Mutations in an antibody Fv modelled against a CbtA family toxin

The target was a CbtA family protein, the toxin of a toxin-antitoxin system from Enterobacteriaceae. Its binding site was a mostly helical surface of hydrophobic and charged side chains.

Target sequence: MKNDPVNPVPSGPASVDETDAWQRLLSCLLEQHFGLKLADTPFTDREVIREYIEAGIPLTDAVNFMVDRLGLVRISGTPYHWQEQTSYISAMDILEAMRAMDM

Starting Fv: VH: EVQLVESGGGLVQPGGSLRLSCAASGFTVSNHGMHWVRQAPGKGLEWVAYISGDGDSTSYADSVKGRFTISADTSKNTAYLQMNSLRAEDTAVYYCARELKSPFGPSVLFYWGQGTLVTVSS VL: DIQMTQSPSSLSASVGDRVTITCRASQSIGYDLAWYQQKPGKAPKLLIYSVRYLKSGVPSRFSGSRSGTDFTLTISSLQPEDFATYYCQQYNSYPYTFGQGTKVEIK

Co-folded model of the target and the binder:
């Protein structure tokens, strides 16, 4: 199993492993749905990521905060996405990204 | 866990001075913007002052400019509000607050302390 | 300075009611709008930041929305613990400014 479901969570700040996983997922979501490289966003700053995790901000909110602030629009995908007509990332989008990355 | 604890409030006469402290834990004050917000008895909230994490930028409400000074001491992990030439209208509960680190400039006051009461009266 | 005009100043409501509080900015603030709840003798508690994102632990009955410079806090079904004063606040530019508050009272 590539993803170990039992990682010790240290008390205090978010762990390096947790920050790395969050950043990898974020990169995947941004590229897949918006064609945006992580390096072109503020989330290359790992301190921002760590702060969001510690604040209890879910990854969906962090991406959707960028959708609002940057006016992001989903790149065209399958025909079925036209019916949703939203740029906002759902929990389902996150689960699909985790599966694609074997997480 | 982020915690902010204010202290130094009390009774002071008009024209007097007082220094408020905001002891921080769960983060380093030099990495985050720190703010003071006050609330006069029975009144709404009023933003008072800001200092950037690196200490290079400050801003003040017009009502306190020239009389109050915000500062931070990294070695004690504490922010301060030095209040001089105090007036009756400065009577309030003073809250310190830390912003959420934001990639887009000024940010929301995400964490608040419990407040400390300053009473300016003869 | 950006003025935040909050309405109403107070309202009376019953448990289960839908409550709407509005806030208007005197100029564009984009998405830099927060909502706070305050109970007597307590510090303000952040409910919503960036117009509509709930702080962790805030119940989903709270929501926020924006239309231009008009902002709305909605409580879909008022609960006994929601009787408090609510403030909007812009953080687009200094000085940060608050609305005057809306006191939500038991009818």
């Amino acid at each position: 199993m590539k993803n170990d479901p039992v990682n010790p969570v240290p008390s205090g700040p978010a762990s390096v492993d947790e920050t790395d996983a969050w950043q990898r997922l974020l990169s995947c979501l941004l590229e897949q749905h918006f064609g945006l490289k992580l390096a072109d966003t503020p989330f290359t700053d790992r301190e921002v990521i760590r702060e969001y995790i510690e604040a209890g901000i879910p990854l969906t909110d962090a991406v959707n905060f960028m959708v609002d602030r940057l006016g992001l629009v989903r790149i065209s995908g399958t025909p079925y996405h036209w019916q949703e007509q939203t740029s906002y990332i759902s929990a389902m989008d996150i689960l699909e990204a985790m599966r694609a990355m074997d997480m | 866990e982020v915690q902010l604890v204010e202290s130094g409030g009390g009774l002071v006469q008009p024209g007097g001075s007082l220094r408020l402290s905001c002891a921080a834990s769960g983060f380093t004050v030099s990495n985050h913007g720190m703010h003071w917000v006050r609330q006069a008895p029975g009144k709404g909230l009023e933003w008072v002052a800001y200092i950037s994490g690196d200490g290079d930028s400050t801003s003040y409400a017009d009502s306190v400019k020239g009389r109050f000074t915000i500062s931070a001491d990294t070695s004690k992990n504490t922010a301060y509000l030095q209040m001089n030439s105090l007036r009756a209208e400065d009577t309030a509960v003073y809250y310190c607050a830390r912003e959420l680190k934001s990639p887009f400039g000024p940010s929301v006051l995400f964490y608040w302390g419990q407040g400390t009461l300053v009473t300016v009266s003869s | 300075d950006i003025q935040m005009t909050q309405s109403p100043s107070s309202l009376s409501a019953s448990v289960g009611d839908r409550v709407t509080i509005t806030c208007r900015a005197s100029q564009s603030i984009g998405y830099d709008l927060a909502w706070y709840q305050q109970k007597p003798g307590k510090a303000p508690k952040l409910l919503i930041y960036s117009v509509r994102y709930l702080k962790s632990g805030v119940p989903s009955r709270f929501s926020g929305s924006r239309s231009g410079t008009d902002f709305t806090l909605t409580i879909s079904s008022l609960q006994p613990e929601d009787f408090a004063t609510y403030y909007c606040q812009q953080y687009n530019s200094y000085p940060y400014t608050f609305g005057q508050g809306t006191k939500v009272e038991i009818k």

All structures and binding outcomes here were computed, and none was tested by experiment. Binder residues are marked heavy or light and numbered sequentially along each chain; unmarked residues belong to the target.

Initially, heavy CDR-H3 covered P42, Y52, A55, I57 and F65, with heavy R98 forming a salt bridge to E51. The light chain lay along the helix bearing D61, N64, F65, D68 and R69. Each design was made from and compared with the best so far, called the reference.

1. The variant with heavy F to M at position 104 and Y to F at 111, plus light Y to P at 53 and L to M at 54, behaved in the model as a severely compromised binder. Light Y53 had rested against D61, N64 and F65 and hydrogen-bonded to D68 and the N64 backbone. Proline, lacking the aromatic ring and hydroxyl, kept only D61, a plausible cost. Heavy M104 gave up P42 and F65 but gained a backbone hydrogen bond with R69. The starting design remained the reference.

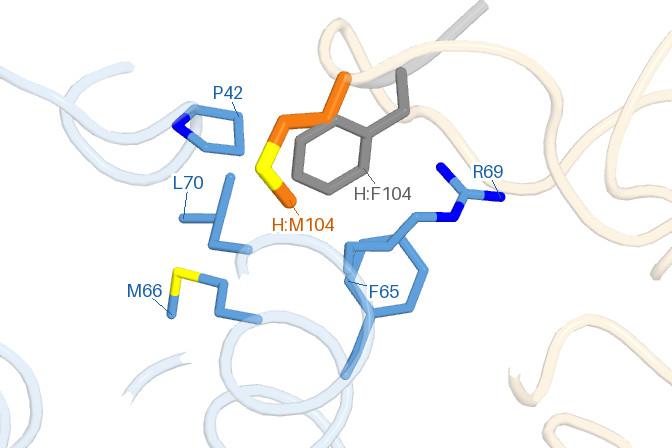
Heavy F to M at position 104 near P42, F65 and R69, with the old side chain gray, the new one orange and target residues blue. In every panel, a dashed line is a polar contact in that particular model; a bond that most other predictions lack is treated as absent in the text.

2. Consider heavy P to S at position 103 and F to I at 110. Relative to the reference, predicted affinity was sharply lowered. Heavy P103 had leaned on P42, and heavy F110 on A55 and I57. Losing both rings may have weakened hydrophobic packing, but the design could not be placed reliably on the target and was dropped.

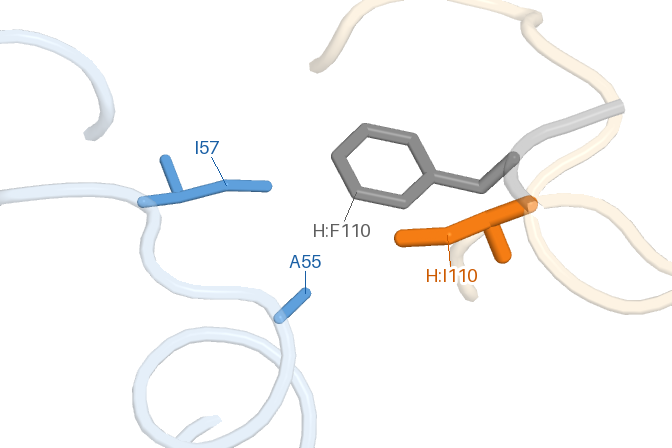
Heavy F to I at position 110 beside A55 and I57.

3. After heavy L to H at position 100 and Y to R at 111, with light R to M at 52 and Y to M at 53, modelled binding deteriorated greatly. No dependable complex emerged, and the reference stood. Histidine brought polarity where heavy L100 had met E51, Y52 and I57, and methionine could not reproduce the hydrogen bonds of light Y53; either may have contributed.

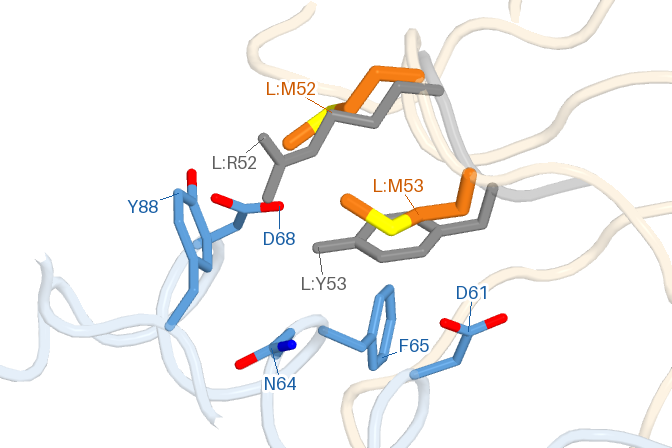
Light R to M at position 52 and Y to M at 53, overlaid on the reference pose near N64, D68 and Y88.

4. The design with heavy L to H at position 100 and P to Q at 103, plus light D to T at 32 and Y to L at 53, was predicted to bind far worse. Its placement was uncertain, and it was discarded. The mutations removed the charge that paired light D32 with R69 and the hydroxyl of light Y53, possibly loosening two holds on one helix.

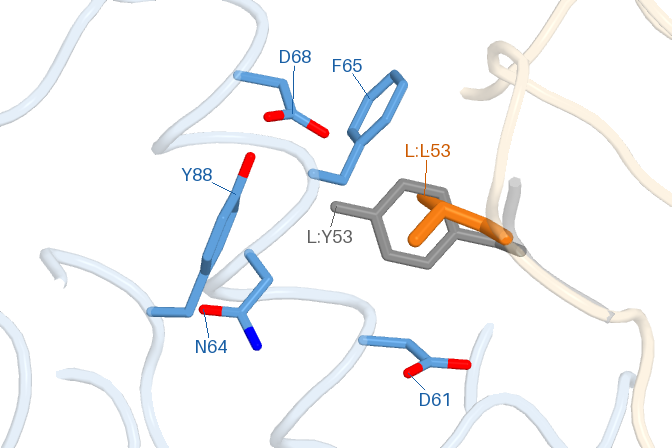
Light Y to L at position 53, overlaid on the reference pose near D61, N64, F65 and D68.

5. The variant with heavy L to N at position 100, K to R at 101 and F to P at 104, plus light Y to V at 49, behaved as a much poorer binder in the prediction. The Fv shifted. Heavy N100 lost Y52 and I57, heavy P104 lost P42 and L70, and light V49 left I57. New polar contacts, including a salt bridge from heavy R101 to D45, apparently did not repay the lost packing, and the reference was retained.

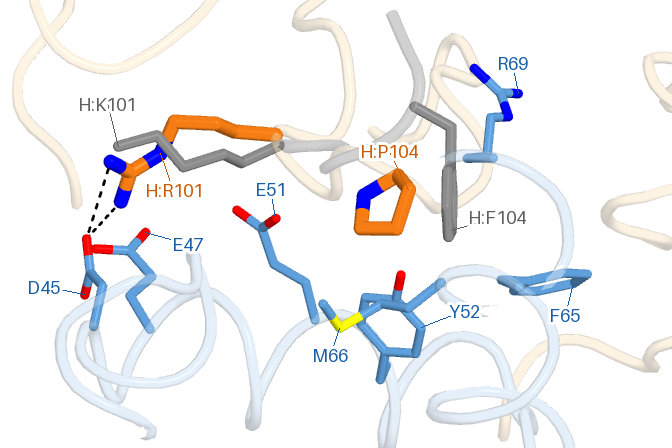
Heavy F to P at position 104 and K to R at 101 near D45, E51, F65 and R69, with the reference overlaid on the new pose.

6. Consider heavy P to G at position 103 and light G to D at 30. Predicted affinity was raised, and this design became the reference. Light position 30, previously without a stable contact, now joined light D32 in forming salt bridges to R69. Heavy G103 only grazed P42, but neighbouring heavy F104 gained M66. The added charge pair, a more flexible loop, or both could account for the gain.

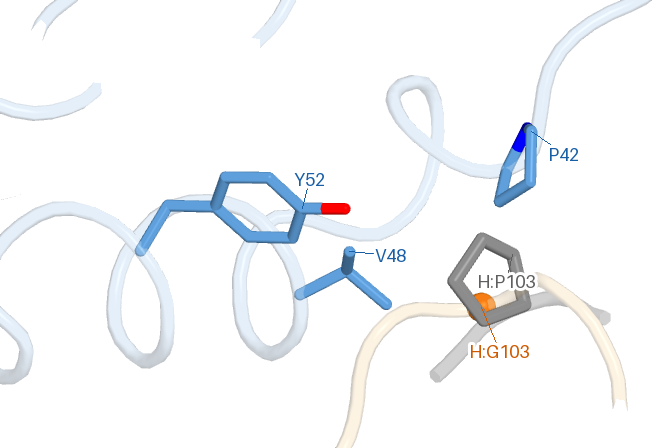
Heavy P to G at position 103 near P42, V48 and Y52.

7. After heavy K to R at position 101 and G to F at 103, with light D to W at 32 and Y to R at 53, computed binding deteriorated severely. The design had no reliable placement and was set aside. Light W32 removed an acidic partner of R69, and light R53 put a positive charge where a ring had lain against F65, both plausible liabilities.

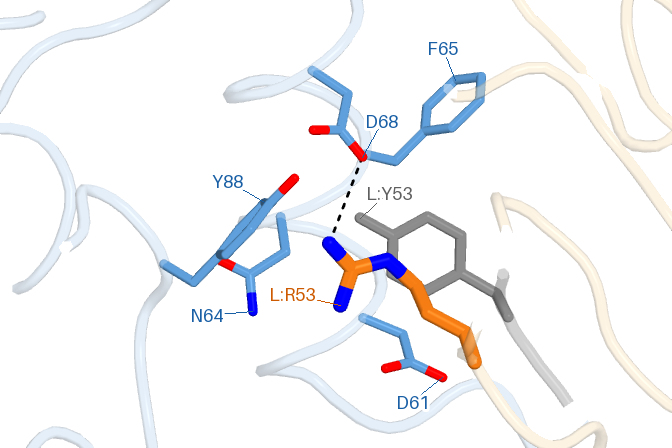
Light Y to R at position 53 near D61, N64, F65 and D68.

8. The design with heavy G to A at position 26 and F to V at 104, plus light Y to D at 31 and D to T at 32, was expected to bind much worse. Its contacts could not be established, and it was not kept. Valine was probably too short to span P42, F43, F65 and M66 as heavy F104 had, while light D31 may have repelled D68.

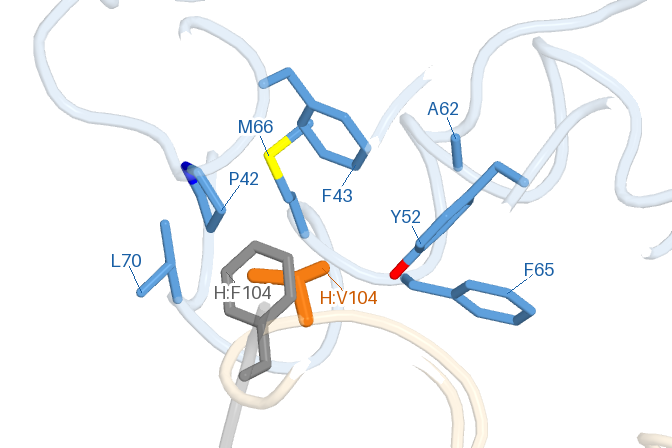
Heavy F to V at position 104 among P42, F43, F65 and M66.

9. The variant with heavy G to W at position 103, F to Q at 110 and Y to S at 111, plus light D to T at 30, was modelled as a badly compromised binder. Heavy W103 settled against P42 and heavy Q110 still met A55. However, heavy S111 lost its slight contact, heavy F104 left F65, and light T30 made no salt bridge. No single loss could be blamed, and the reference stood.

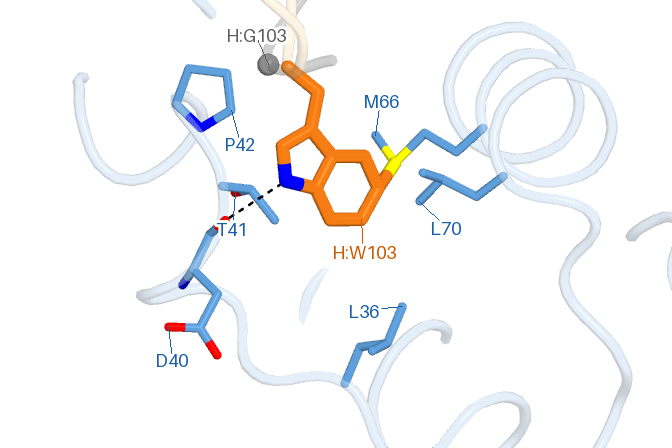
Heavy G to W at position 103 near P42, M66 and L70, with the reference overlaid on the new pose.

10. Consider heavy Y to H at position 111 and light S to Q at 50. Computed affinity was greatly lowered, and neither mutation was kept. Heavy H111 lost glancing contacts with E54 and A55, while light Q50 lay against F65 as serine had. These small differences did not explain so large a drop.

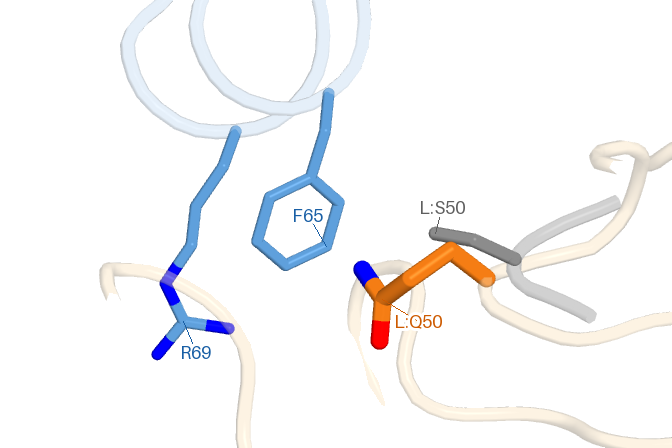
Light S to Q at position 50 beside F65 and R69.

11. After heavy F to M at position 104 and light D to T at 30, predicted binding remained comparable, leaving the reference unchanged. Heavy M104 lost F43 but kept P42, F65 and M66 and added a backbone hydrogen bond with R69, suggesting that a long, flexible hydrophobic side chain could serve here. Light T30 only brushed R69, so the salt bridge was either dispensable or compensated for.

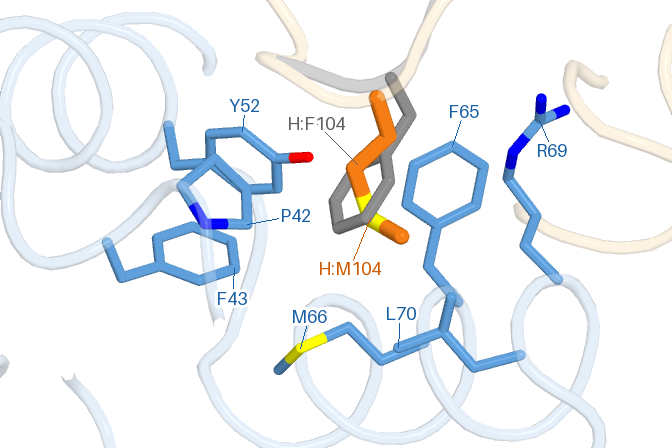
Heavy F to M at position 104 among P42, F65, M66 and R69.

12. The design with light D to N at position 32, L to M at 54, S to Y at 56 and Y to W at 91 was predicted to bind far worse. Light N32 reduced a salt bridge with R69 to a hydrogen bond. Light W91 newly reached F65 and R69, but heavy F104 lost F65 and heavy L100 lost E51 and I57. The added bulk may have disturbed the heavy loop, and the design was dropped.

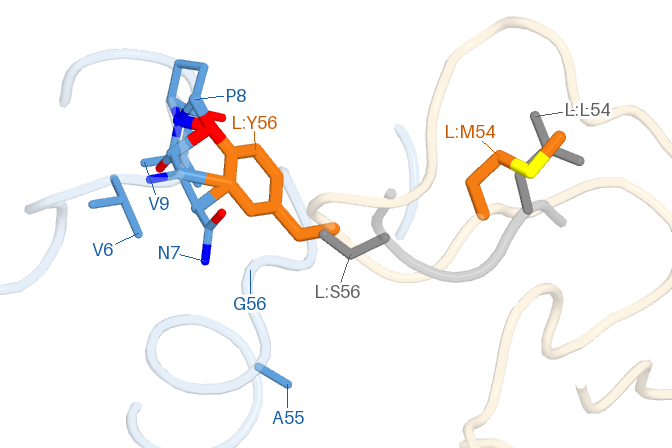
Light S to Y at position 56 and L to M at 54, shown with P8, A55 and G56.

13. The variant with heavy N to K at position 31, L to I at 100, S to I at 102 and G to P at 103 behaved in the model as an improved binder and became the reference. The restored heavy P103, which had met only P42 in the starting design, now nestled among P42, F43, Y52, F65 and M66. Heavy I102 traded a backbone hydrogen bond with Y52 for packing against F65, heavy I100 added Y52, and heavy K31 merely grazed E47. Heavy F104 left F65 but gained T41 and a backbone hydrogen bond with R69. A stiffer, more hydrophobic loop probably suited this patch, although no mutation was tested alone.

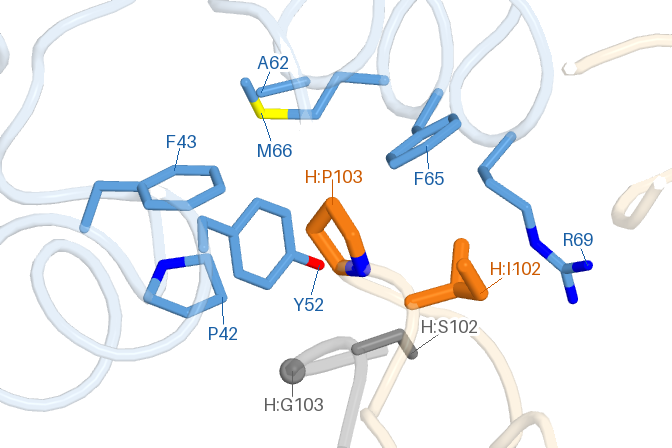
Heavy G to P at position 103 and S to I at 102 among P42, F43, Y52, F65 and M66.

14. Consider heavy F to L at position 110 and light D to E at 32. Expected affinity was lowered, and the reference was retained. Light E32 preserved the salt bridge with R69, whereas heavy L110 lost I57 and scarcely reached A55. Heavy I100 also lost I57 and heavy Y111 lost A55, suggesting that the larger ring had supported this cluster.

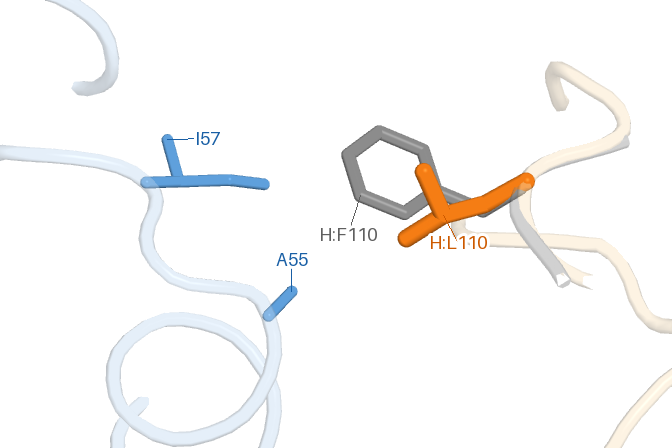
Heavy F to L at position 110 beside A55 and I57.

15. After light Y to I at position 31 and Y to S at 49, modelled binding remained comparable, and the reference stayed. Light I31 kept D68 and added R69, light S49 retained only a trace of the F65 contact, and heavy F104 lost its backbone hydrogen bond. Neither tyrosine appeared essential in this setting.

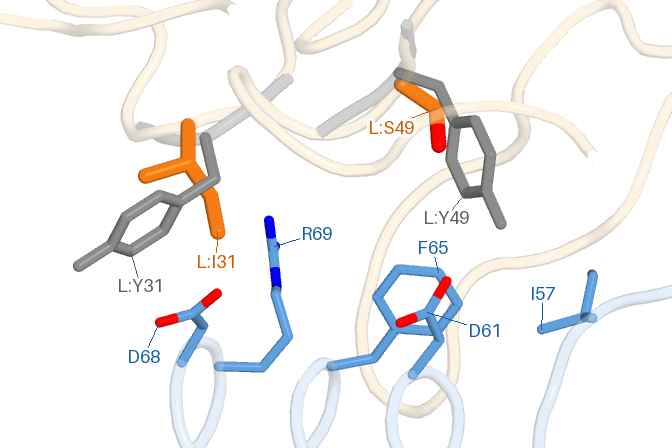
Light Y to I at position 31 and Y to S at 49 near F65, D68 and R69.

16. The design with heavy I to F at position 100 and F to L at 104, plus light D to Y at 32 and Y to F at 49, was computed to bind much worse and was discarded. Heavy F100 reached A55 while heavy F110 and heavy Y111 lost it, perhaps through crowding. Heavy L104 gave up T41, P42 and M66, and light Y32 offered R69 a hydrogen bond in place of a salt bridge. Light F49 still met F65.

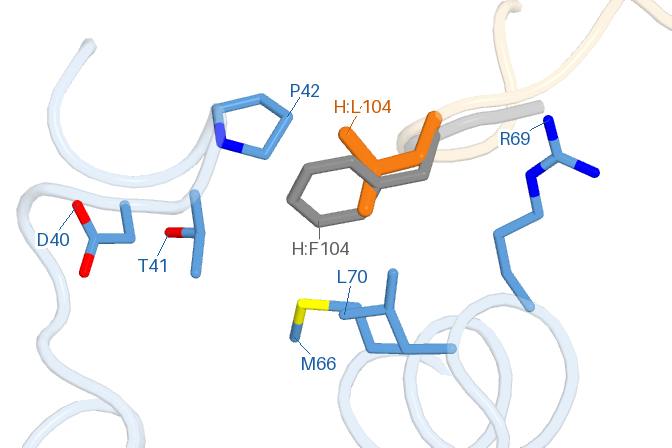
Heavy F to L at position 104 near T41, P42, M66, R69 and L70.

17. The variant with heavy I to P at position 100, F to M at 104 and F to R at 110, plus light Y to I at 49, was modelled as a severely compromised binder. The Fv moved, and heavy P100, heavy R110 and light I49 all lacked stable contacts, although heavy M104 kept P42, M66 and L70. Losing the packing around A55 and I57 was a likely cause. The reference stood.

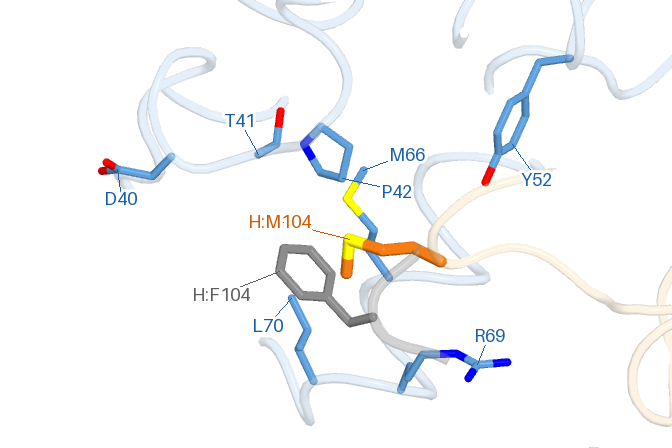
Heavy F to M at position 104 near P42, M66 and L70.

18. Consider heavy F to K at position 104 with light Y to W at 49, R to N at 52 and Y to K at 53. Predicted affinity was sharply lowered, and the design, which gave no trustworthy complex, was dropped. Lysines replaced two well-packed rings, and light N52 removed the charge that had paired light R52 with D68. Charge at heavy position 104 probably suited M66 and L70 poorly.

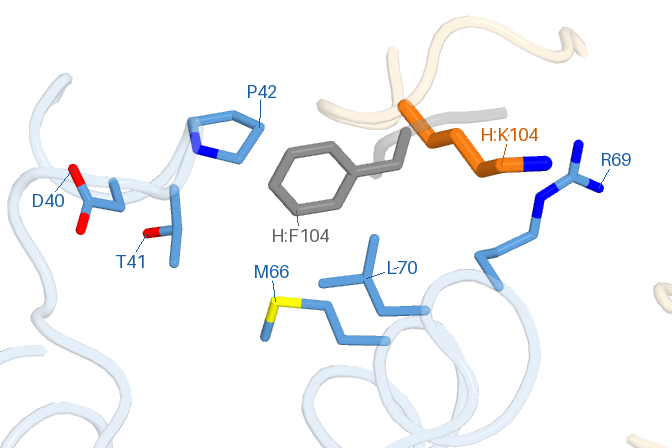
Heavy F to K at position 104, overlaid on the reference pose near P42, M66, R69 and L70.

Design 13 was the best overall, with a confidently modelled interface and far better predicted binding than the start. It carried heavy N to K at position 31, L to I at 100 and S to I at 102, and light G to D at 30.

Final Fv: VH: EVQLVESGGGLVQPGGSLRLSCAASGFTVSKHGMHWVRQAPGKGLEWVAYISGDGDSTSYADSVKGRFTISADTSKNTAYLQMNSLRAEDTAVYYCAREIKIPFGPSVLFYWGQGTLVTVSS VL: DIQMTQSPSSLSASVGDRVTITCRASQSIDYDLAWYQQKPGKAPKLLIYSVRYLKSGVPSRFSGSRSGTDFTLTISSLQPEDFATYYCQQYNSYPYTFGQGTKVEIK

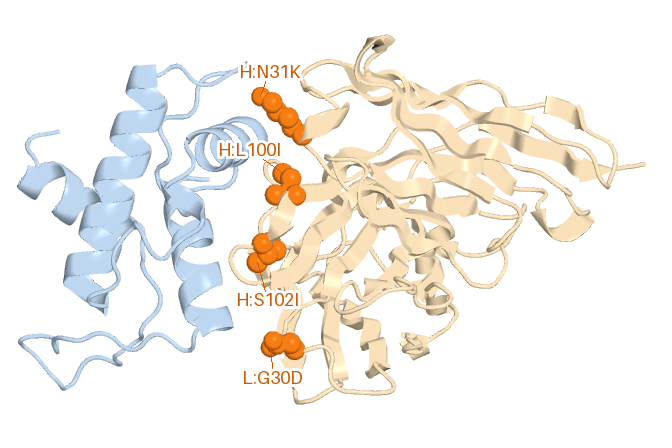
The whole final complex, with the target pale blue, the binder pale orange and side chains that differ from the start as orange spheres.

Because mutations always came in groups, preferences at single positions remained inferences. The predictions favored a hydrophobic heavy CDR-H3: leucine or isoleucine at 100 and phenylalanine at 110 over A55 and I57, with isoleucine at 102 and proline at 103 on the patch around F65. Heavy position 104 suited phenylalanine, with methionine tolerated in one design. Around this core, they favored complementary charges, with heavy R98 facing E51, light R52 facing D68, and acidic residues facing R69 from light position 32 and, less certainly, 30. Light Y53 supplied both packing and hydrogen bonds, whereas light positions 31 and 49 accepted smaller side chains. The predictions argued against replacing light Y53 or heavy F110, neutralizing light D32, and placing polar residues or proline at heavy positions 100 or 104.